# An antibody Fv against Clostridium ribosomal protein L13

On ribosomal protein L13 from Clostridium, this antibody Fv covers a glutamate-rich helix bearing a tryptophan, the neighbouring strands, and a short loop flanked by arginine and tyrosine. All structures and binding outcomes described here come from computation, not measurement.

Target sequence: MSNDVNIILEKIKMSPKVRSGNDLIVVLSSNAVKLSTERFNEAVEYIWECKLVKILKVERRGIYIAKIYVDVTT

Starting design: VH: EVTLKESGPALVKPTQTLTLTCTFSGFSLDSLPAGVGWIRQPPGKALEWLANIDWIGDDEYNPSLKNRLTISKDTSKNQVVLTMTNMDPVDTATYYCAREASGGSLVWGQGTMVTVSS VL: DIQMTQSPSSLSASVGDRVTITCLASEDIDDGVAWYQQKPGKAPKLLIYAASKLASGVPSRFSGSGSGTDYTLTISSLQPEDFATYYCQQLIDYPLTFGGGTKVEIK

Numbering is sequential along each chain. Binder residues are marked VH or VL, and unmarked residues belong to the target. Each round modifies the parent, the best design so far.

## Round 1: VL Gly32 to Lys

Replacing VL Gly32 with Lys in CDR-L1 is predicted to be harmless but no real help, so the parent stays. Glycine only grazes Tyr64, whereas lysine lies against Thr37 and Tyr64 and forms a salt bridge with Glu38. VL Lys53 meanwhile loses contact with Glu38, which may offset the gain.

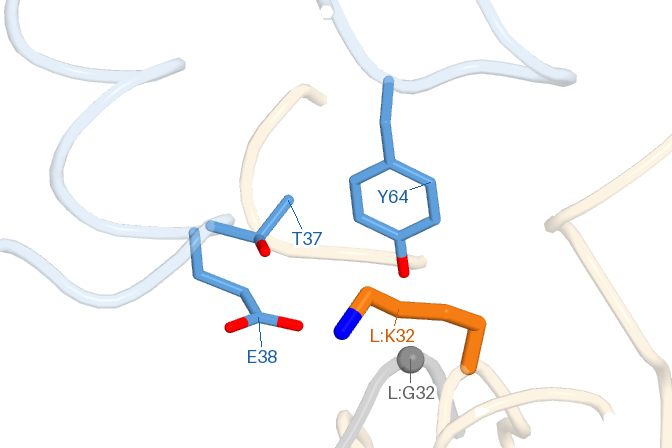
VL Gly32 to Lys, with the old residue gray, the new orange, and target Thr37, Glu38 and Tyr64 blue. Each close-up shows one of several predicted models, with close polar atoms joined by dashes; the text goes by what most predictions agree on, which may be fewer bonds.

## Round 2: VL Leu91 to Glu

VL Leu91 to Glu, in CDR-L3, is predicted to diminish binding sharply and is dropped. Leucine rests against Ile63, and their backbones share a hydrogen bond. The variant cannot be placed reliably, plausibly because a carboxylate is costly to bury beside isoleucine.

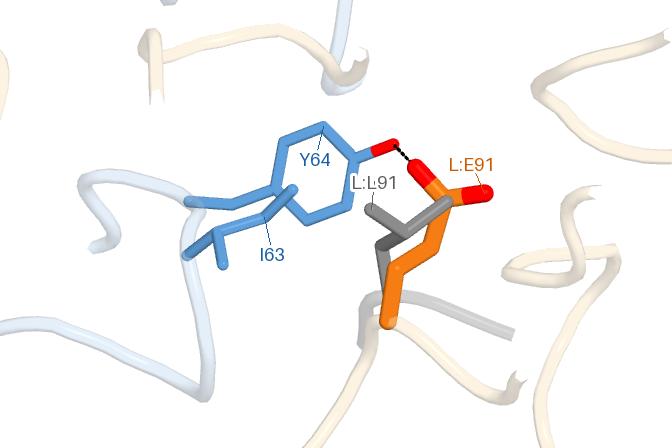
VL Leu91 to Glu, beside target Ile63 and Tyr64.

## Round 3: VL Leu96 to Lys

VL Leu96 to Lys, also in CDR-L3, is predicted to be very harmful, and the parent stands. Leucine only brushes Gly62 and Ile63, yet its replacement leaves no dependable pose. This position usually lies where VH meets VL, so a charge might disturb the binding site itself.

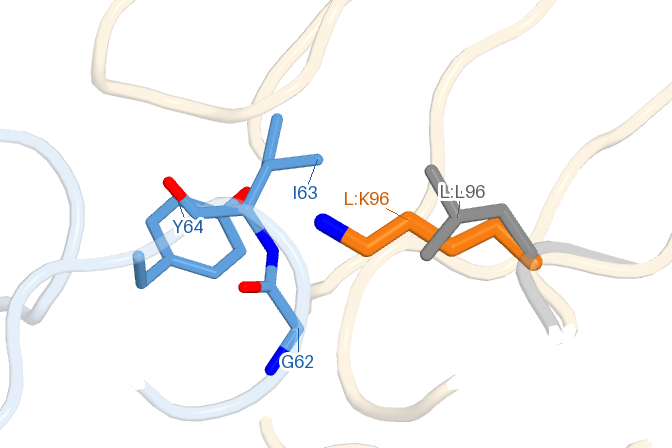
VL Leu96 to Lys, overlaid on the parent's pose near target Gly62, Ile63 and Tyr64.

## Round 4: VH Ser102 to Thr, VL Ala50 to Gly, VL Leu91 to Lys

Together, VH Ser102 to Thr, VL Ala50 to Gly and VL Leu91 to Lys are predicted to diminish binding, and none is kept. In the parent, the CDR-H3 serine hydrogen-bonds to Glu45, the CDR-L2 alanine touches Glu38, and the leucine holds Ile63. The variant's pose is uncertain. Charge beside Ile63 is again a suspect, but the effects cannot be separated.

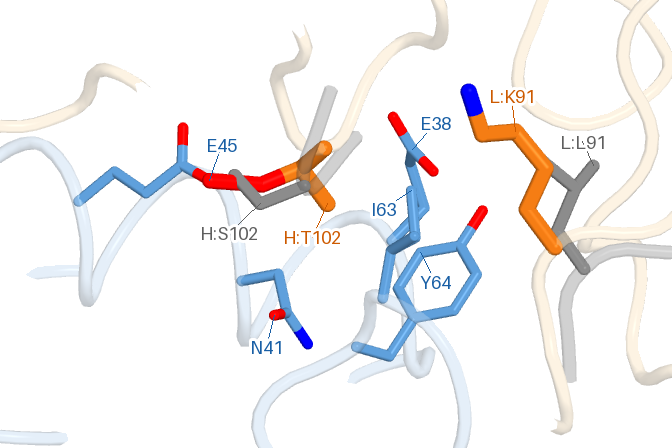
VH Ser102 to Thr and VL Leu91 to Lys, with target Glu38, Asn41, Glu45, Ile63 and Tyr64.

## Round 5: VH Gly104 to Ile

In CDR-H3, VH Gly104 to Ile is predicted to be severely harmful and is discarded. Glycine makes glancing contact with Ile63 and Tyr64, while the variant has no clear placement. The loop may lack room for a branched side chain, or need a backbone shape that favors glycine.

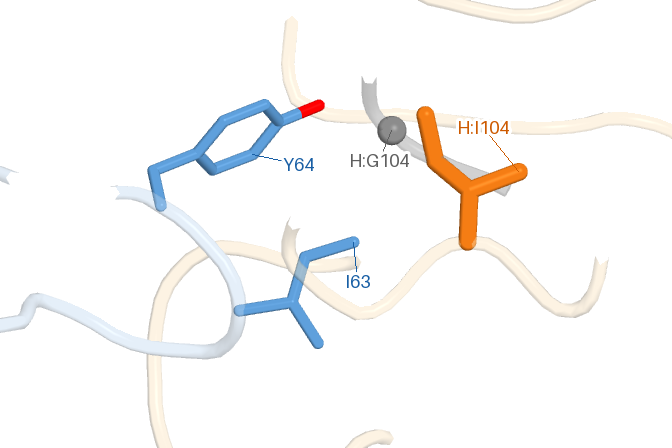
VH Gly104 to Ile, overlaid on the parent's pose beside target Ile63 and Tyr64.

## Round 6: VH Gly35 to Ile

In CDR-H1, VH Gly35 to Ile is predicted to boost binding, and the variant becomes the parent. Glycine has no consistent target contact, but isoleucine reaches Arg60 and Ile63. It probably fills a gap with nonpolar surface, which would suit both Ile63 and the aliphatic stem of Arg60.

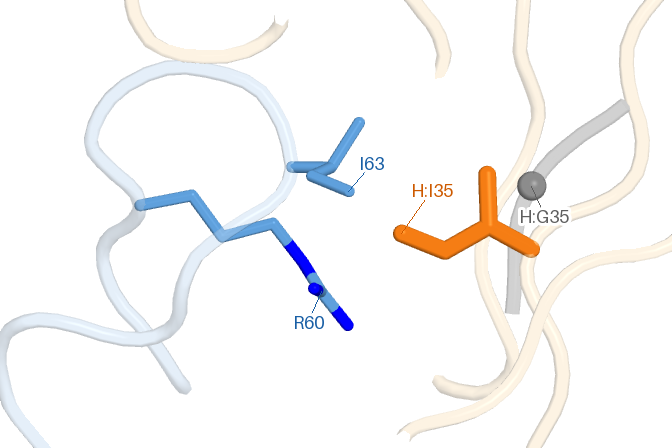
VH Gly35 to Ile, with target Arg60 and Ile63.

## Round 7: VH Leu32 to Ile, VH Pro33 to Thr, VH Trp55 to Tyr

The combination of VH Leu32 to Ile, VH Pro33 to Thr and VH Trp55 to Tyr is predicted to be helpful and is carried forward. The pose shifts. In CDR-H1, where leucine touches Glu49, isoleucine instead nestles against Trp48, Ile55 and Val58 and makes a backbone hydrogen bond to Arg60. Threonine keeps proline's contact with Glu45 but not those with Trp48 and Glu49. In CDR-H2, tyrosine trades tryptophan's packing against Trp48 and Ile65 for Lys57 and Val58, and hydrogen-bonds to the Val58 backbone.

Elsewhere, the VH Gly103 backbone gains a hydrogen bond to Glu45, although VH Glu100 approaches that same negative charge and VH Asp54 loses a salt bridge with Arg60. The new packing and hydrogen bonds presumably outweigh these costs, but no single replacement can take the credit.

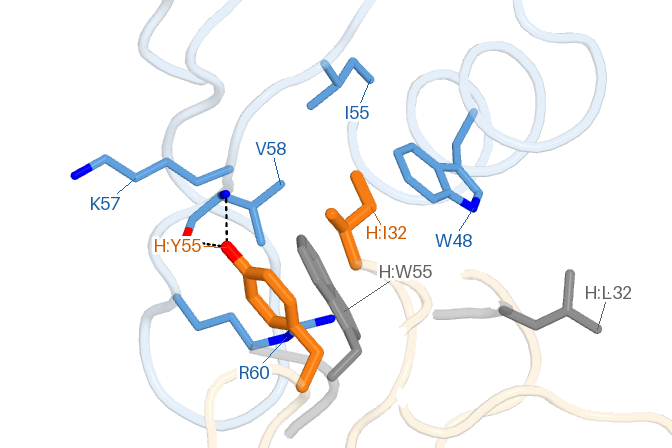
VH Trp55 to Tyr and VH Leu32 to Ile, with the earlier binder overlaid on the new pose near target Trp48, Ile55, Lys57, Val58 and Arg60.

## Round 8: VH Ser31 to Arg, VH Ala101 to Thr, VH Ser102 to Val

VH Ser31 to Arg, VH Ala101 to Thr and VH Ser102 to Val are jointly predicted to be harmful, so the parent remains. In CDR-H1, arginine exchanges serine's hydrogen bond to Trp48 for salt bridges with Glu45 and Glu49. In CDR-H3, where both original residues skim the helix, threonine finds no steady partner and valine leans on Glu42. The hydrogen bonds from VH Tyr55 to Val58 and VH Gly103 to Glu45 also vanish, perhaps costing more than the new ion pairs return.

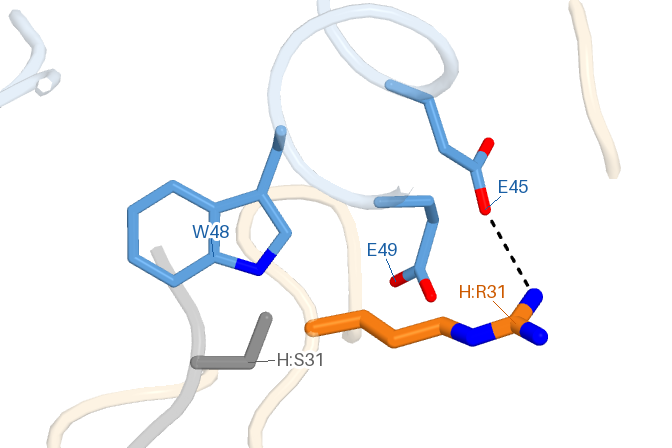
VH Ser31 to Arg, with target Glu45, Trp48 and Glu49.

## Round 9: VL Ala50 to Val

VL Ala50 to Val, in CDR-L2, is predicted to boost binding and joins the parent. Valine keeps alanine's contact with Glu38 and extends to Tyr64, which VL Leu91 now also engages. VL Asp30 swaps a hydrogen bond to Thr37 for a salt bridge with Arg61. Closer nonpolar packing around the tyrosine ring is a likely source of the gain.

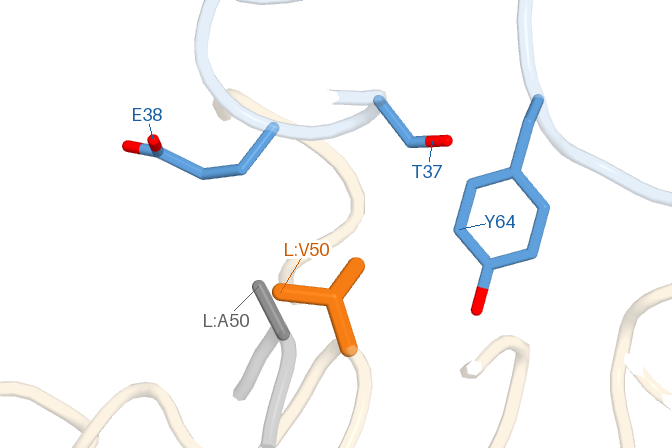
VL Ala50 to Val, near target Thr37, Glu38 and Tyr64.

## Round 10: VH Asp54 to Glu

Lengthening VH Asp54 to Glu in CDR-H2 is predicted to diminish binding, and aspartate stays. Aspartate scarcely reaches Arg60, while glutamate lies against it and forms a salt bridge. However, neighbouring VH Tyr55 gives up its packing and hydrogen bond with Val58 and touches Trp48. The ion pair seems to displace a more valuable arrangement.

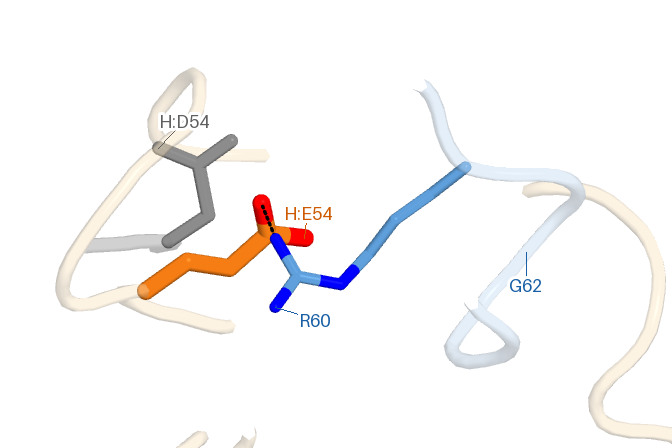
VH Asp54 to Glu, with target Arg60 and Gly62.

## Round 11: VL Gly32 to Lys

On the current parent, VL Gly32 to Lys is predicted to be harmless, with no clear benefit, and is not adopted. In place of glycine's faint contact with Tyr64, lysine presses against Thr37 and Tyr64 and hydrogen-bonds to Thr37. The salt bridge with Arg61 passes from VL Asp30 to VL Asp93, and VL Ile92 loses Tyr64, so gains and losses may cancel.

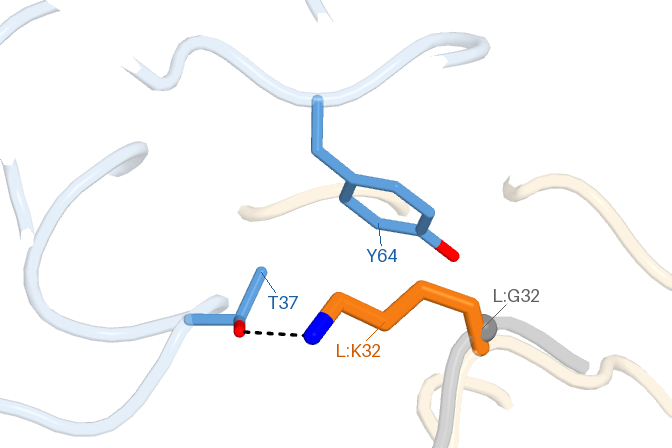
VL Gly32 to Lys, beside target Thr37 and Tyr64.

## Round 12: VH Ser102 to Val

Alone, VH Ser102 to Val is predicted to be harmful and is set aside. In this parent the CDR-H3 serine hydrogen-bonds to Glu45. Valine instead contacts Asn41, Ile63 and Tyr64, and VL Asp30 loses its salt bridge with Arg61. The added packing apparently cannot repay these polar losses.

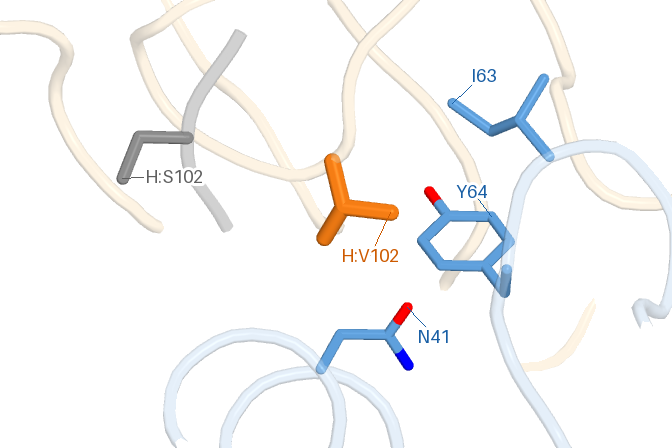
VH Ser102 to Val, with the earlier binder overlaid on the new pose near target Asn41, Ile63 and Tyr64.

## Round 13: VH Ile35 to Gln, VH Gly104 to Ile, VL Leu91 to Tyr

Combining VH Ile35 to Gln, VH Gly104 to Ile and VL Leu91 to Tyr is predicted to diminish binding greatly, leaving the parent in place. All three original residues border Ile63, and the variant has no trustworthy pose. VH Gly104 to Ile, already unfavorable alone, might suffice to explain the loss.

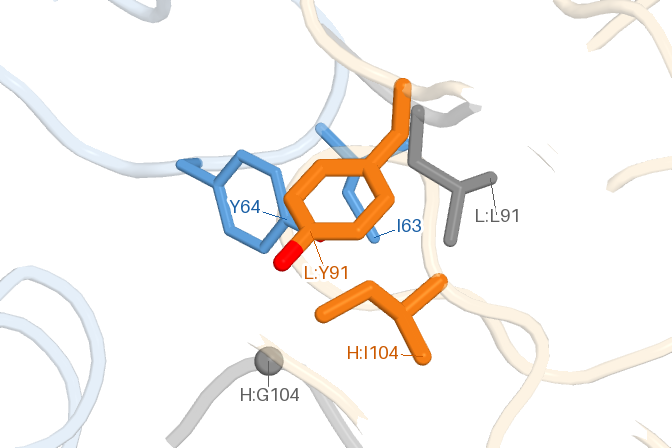
VL Leu91 to Tyr and VH Gly104 to Ile, overlaid on the parent's pose beside target Ile63 and Tyr64.

## Round 14: VH Leu106 to Trp, VL Asp30 to Gln, VL Leu91 to Phe

As a set, VH Leu106 to Trp, VL Asp30 to Gln and VL Leu91 to Phe are predicted to be very harmful and are dropped. The CDR-H3 leucine grazes Ile63, the CDR-L1 aspartate pairs with Arg61, and the CDR-L3 leucine meets Ile63 and Tyr64. With no reliable pose for the variant, aromatic crowding and the missing charge both remain possible causes.

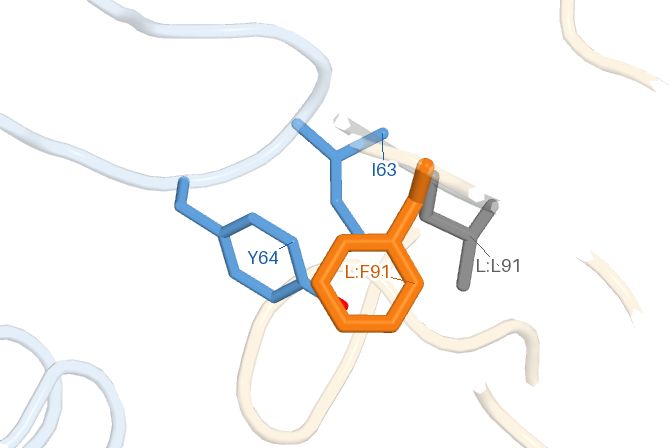
VL Leu91 to Phe, overlaid on the parent's pose near target Ile63 and Tyr64.

## Round 15: VL Leu91 to Tyr

By itself, VL Leu91 to Tyr is predicted to diminish binding severely, so leucine stays. Leucine fits against Ile63 and Tyr64 while its backbone bonds to that of Ile63, but the variant's position is unresolved. Since glutamate also fares badly here, the site seems to need both nonpolar character and moderate size.

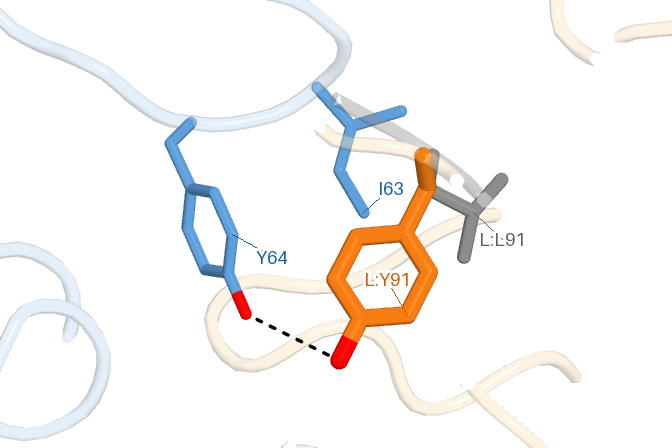
VL Leu91 to Tyr, with target Ile63 and Tyr64.

## The resulting design

The best design, from round 9, carries VH Leu32 to Ile, VH Pro33 to Thr, VH Gly35 to Ile, VH Trp55 to Tyr and VL Ala50 to Val. Together these are predicted to boost binding greatly over the start, and the interface is modelled with confidence.

Final design: VH: EVTLKESGPALVKPTQTLTLTCTFSGFSLDSITAIVGWIRQPPGKALEWLANIDYIGDDEYNPSLKNRLTISKDTSKNQVVLTMTNMDPVDTATYYCAREASGGSLVWGQGTMVTVSS VL: DIQMTQSPSSLSASVGDRVTITCLASEDIDDGVAWYQQKPGKAPKLLIYVASKLASGVPSRFSGSGSGTDYTLTISSLQPEDFATYYCQQLIDYPLTFGGGTKVEIK

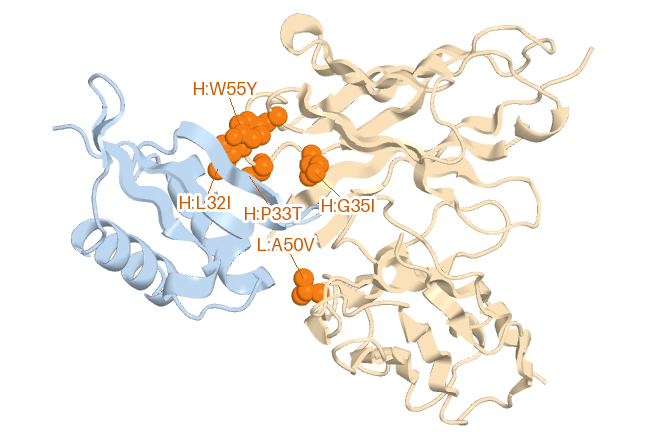
The final complex, with the target pale blue, the binder pale orange, and side chains that differ from the start as orange spheres.

## What this target wants from a binder

The predictions favor aliphatic side chains around Ile63 and Tyr64, supplied by VH Ile35, VL Val50, VL Leu91 and VL Ile92. The last two also pair their backbones with Ile63 and Gly62. Toward Trp48 and Val58, they favor nonpolar VH Ile32 and hydrogen-bonding VH Tyr55, though these are tested only together with VH Thr33. Glu45 appears best served by neutral donors, the VH Ser102 hydroxyl and the VH Gly103 backbone, while acidic VL Asp30 meets Arg61.

The predictions disfavor charged or aromatic replacements of VL Leu91, lysine in place of VL Leu96, isoleucine in place of VH Gly104, and valine in place of VH Ser102. Replacements that form salt bridges of their own bring no predicted gain here, and come with a loss where existing hydrogen bonds give way.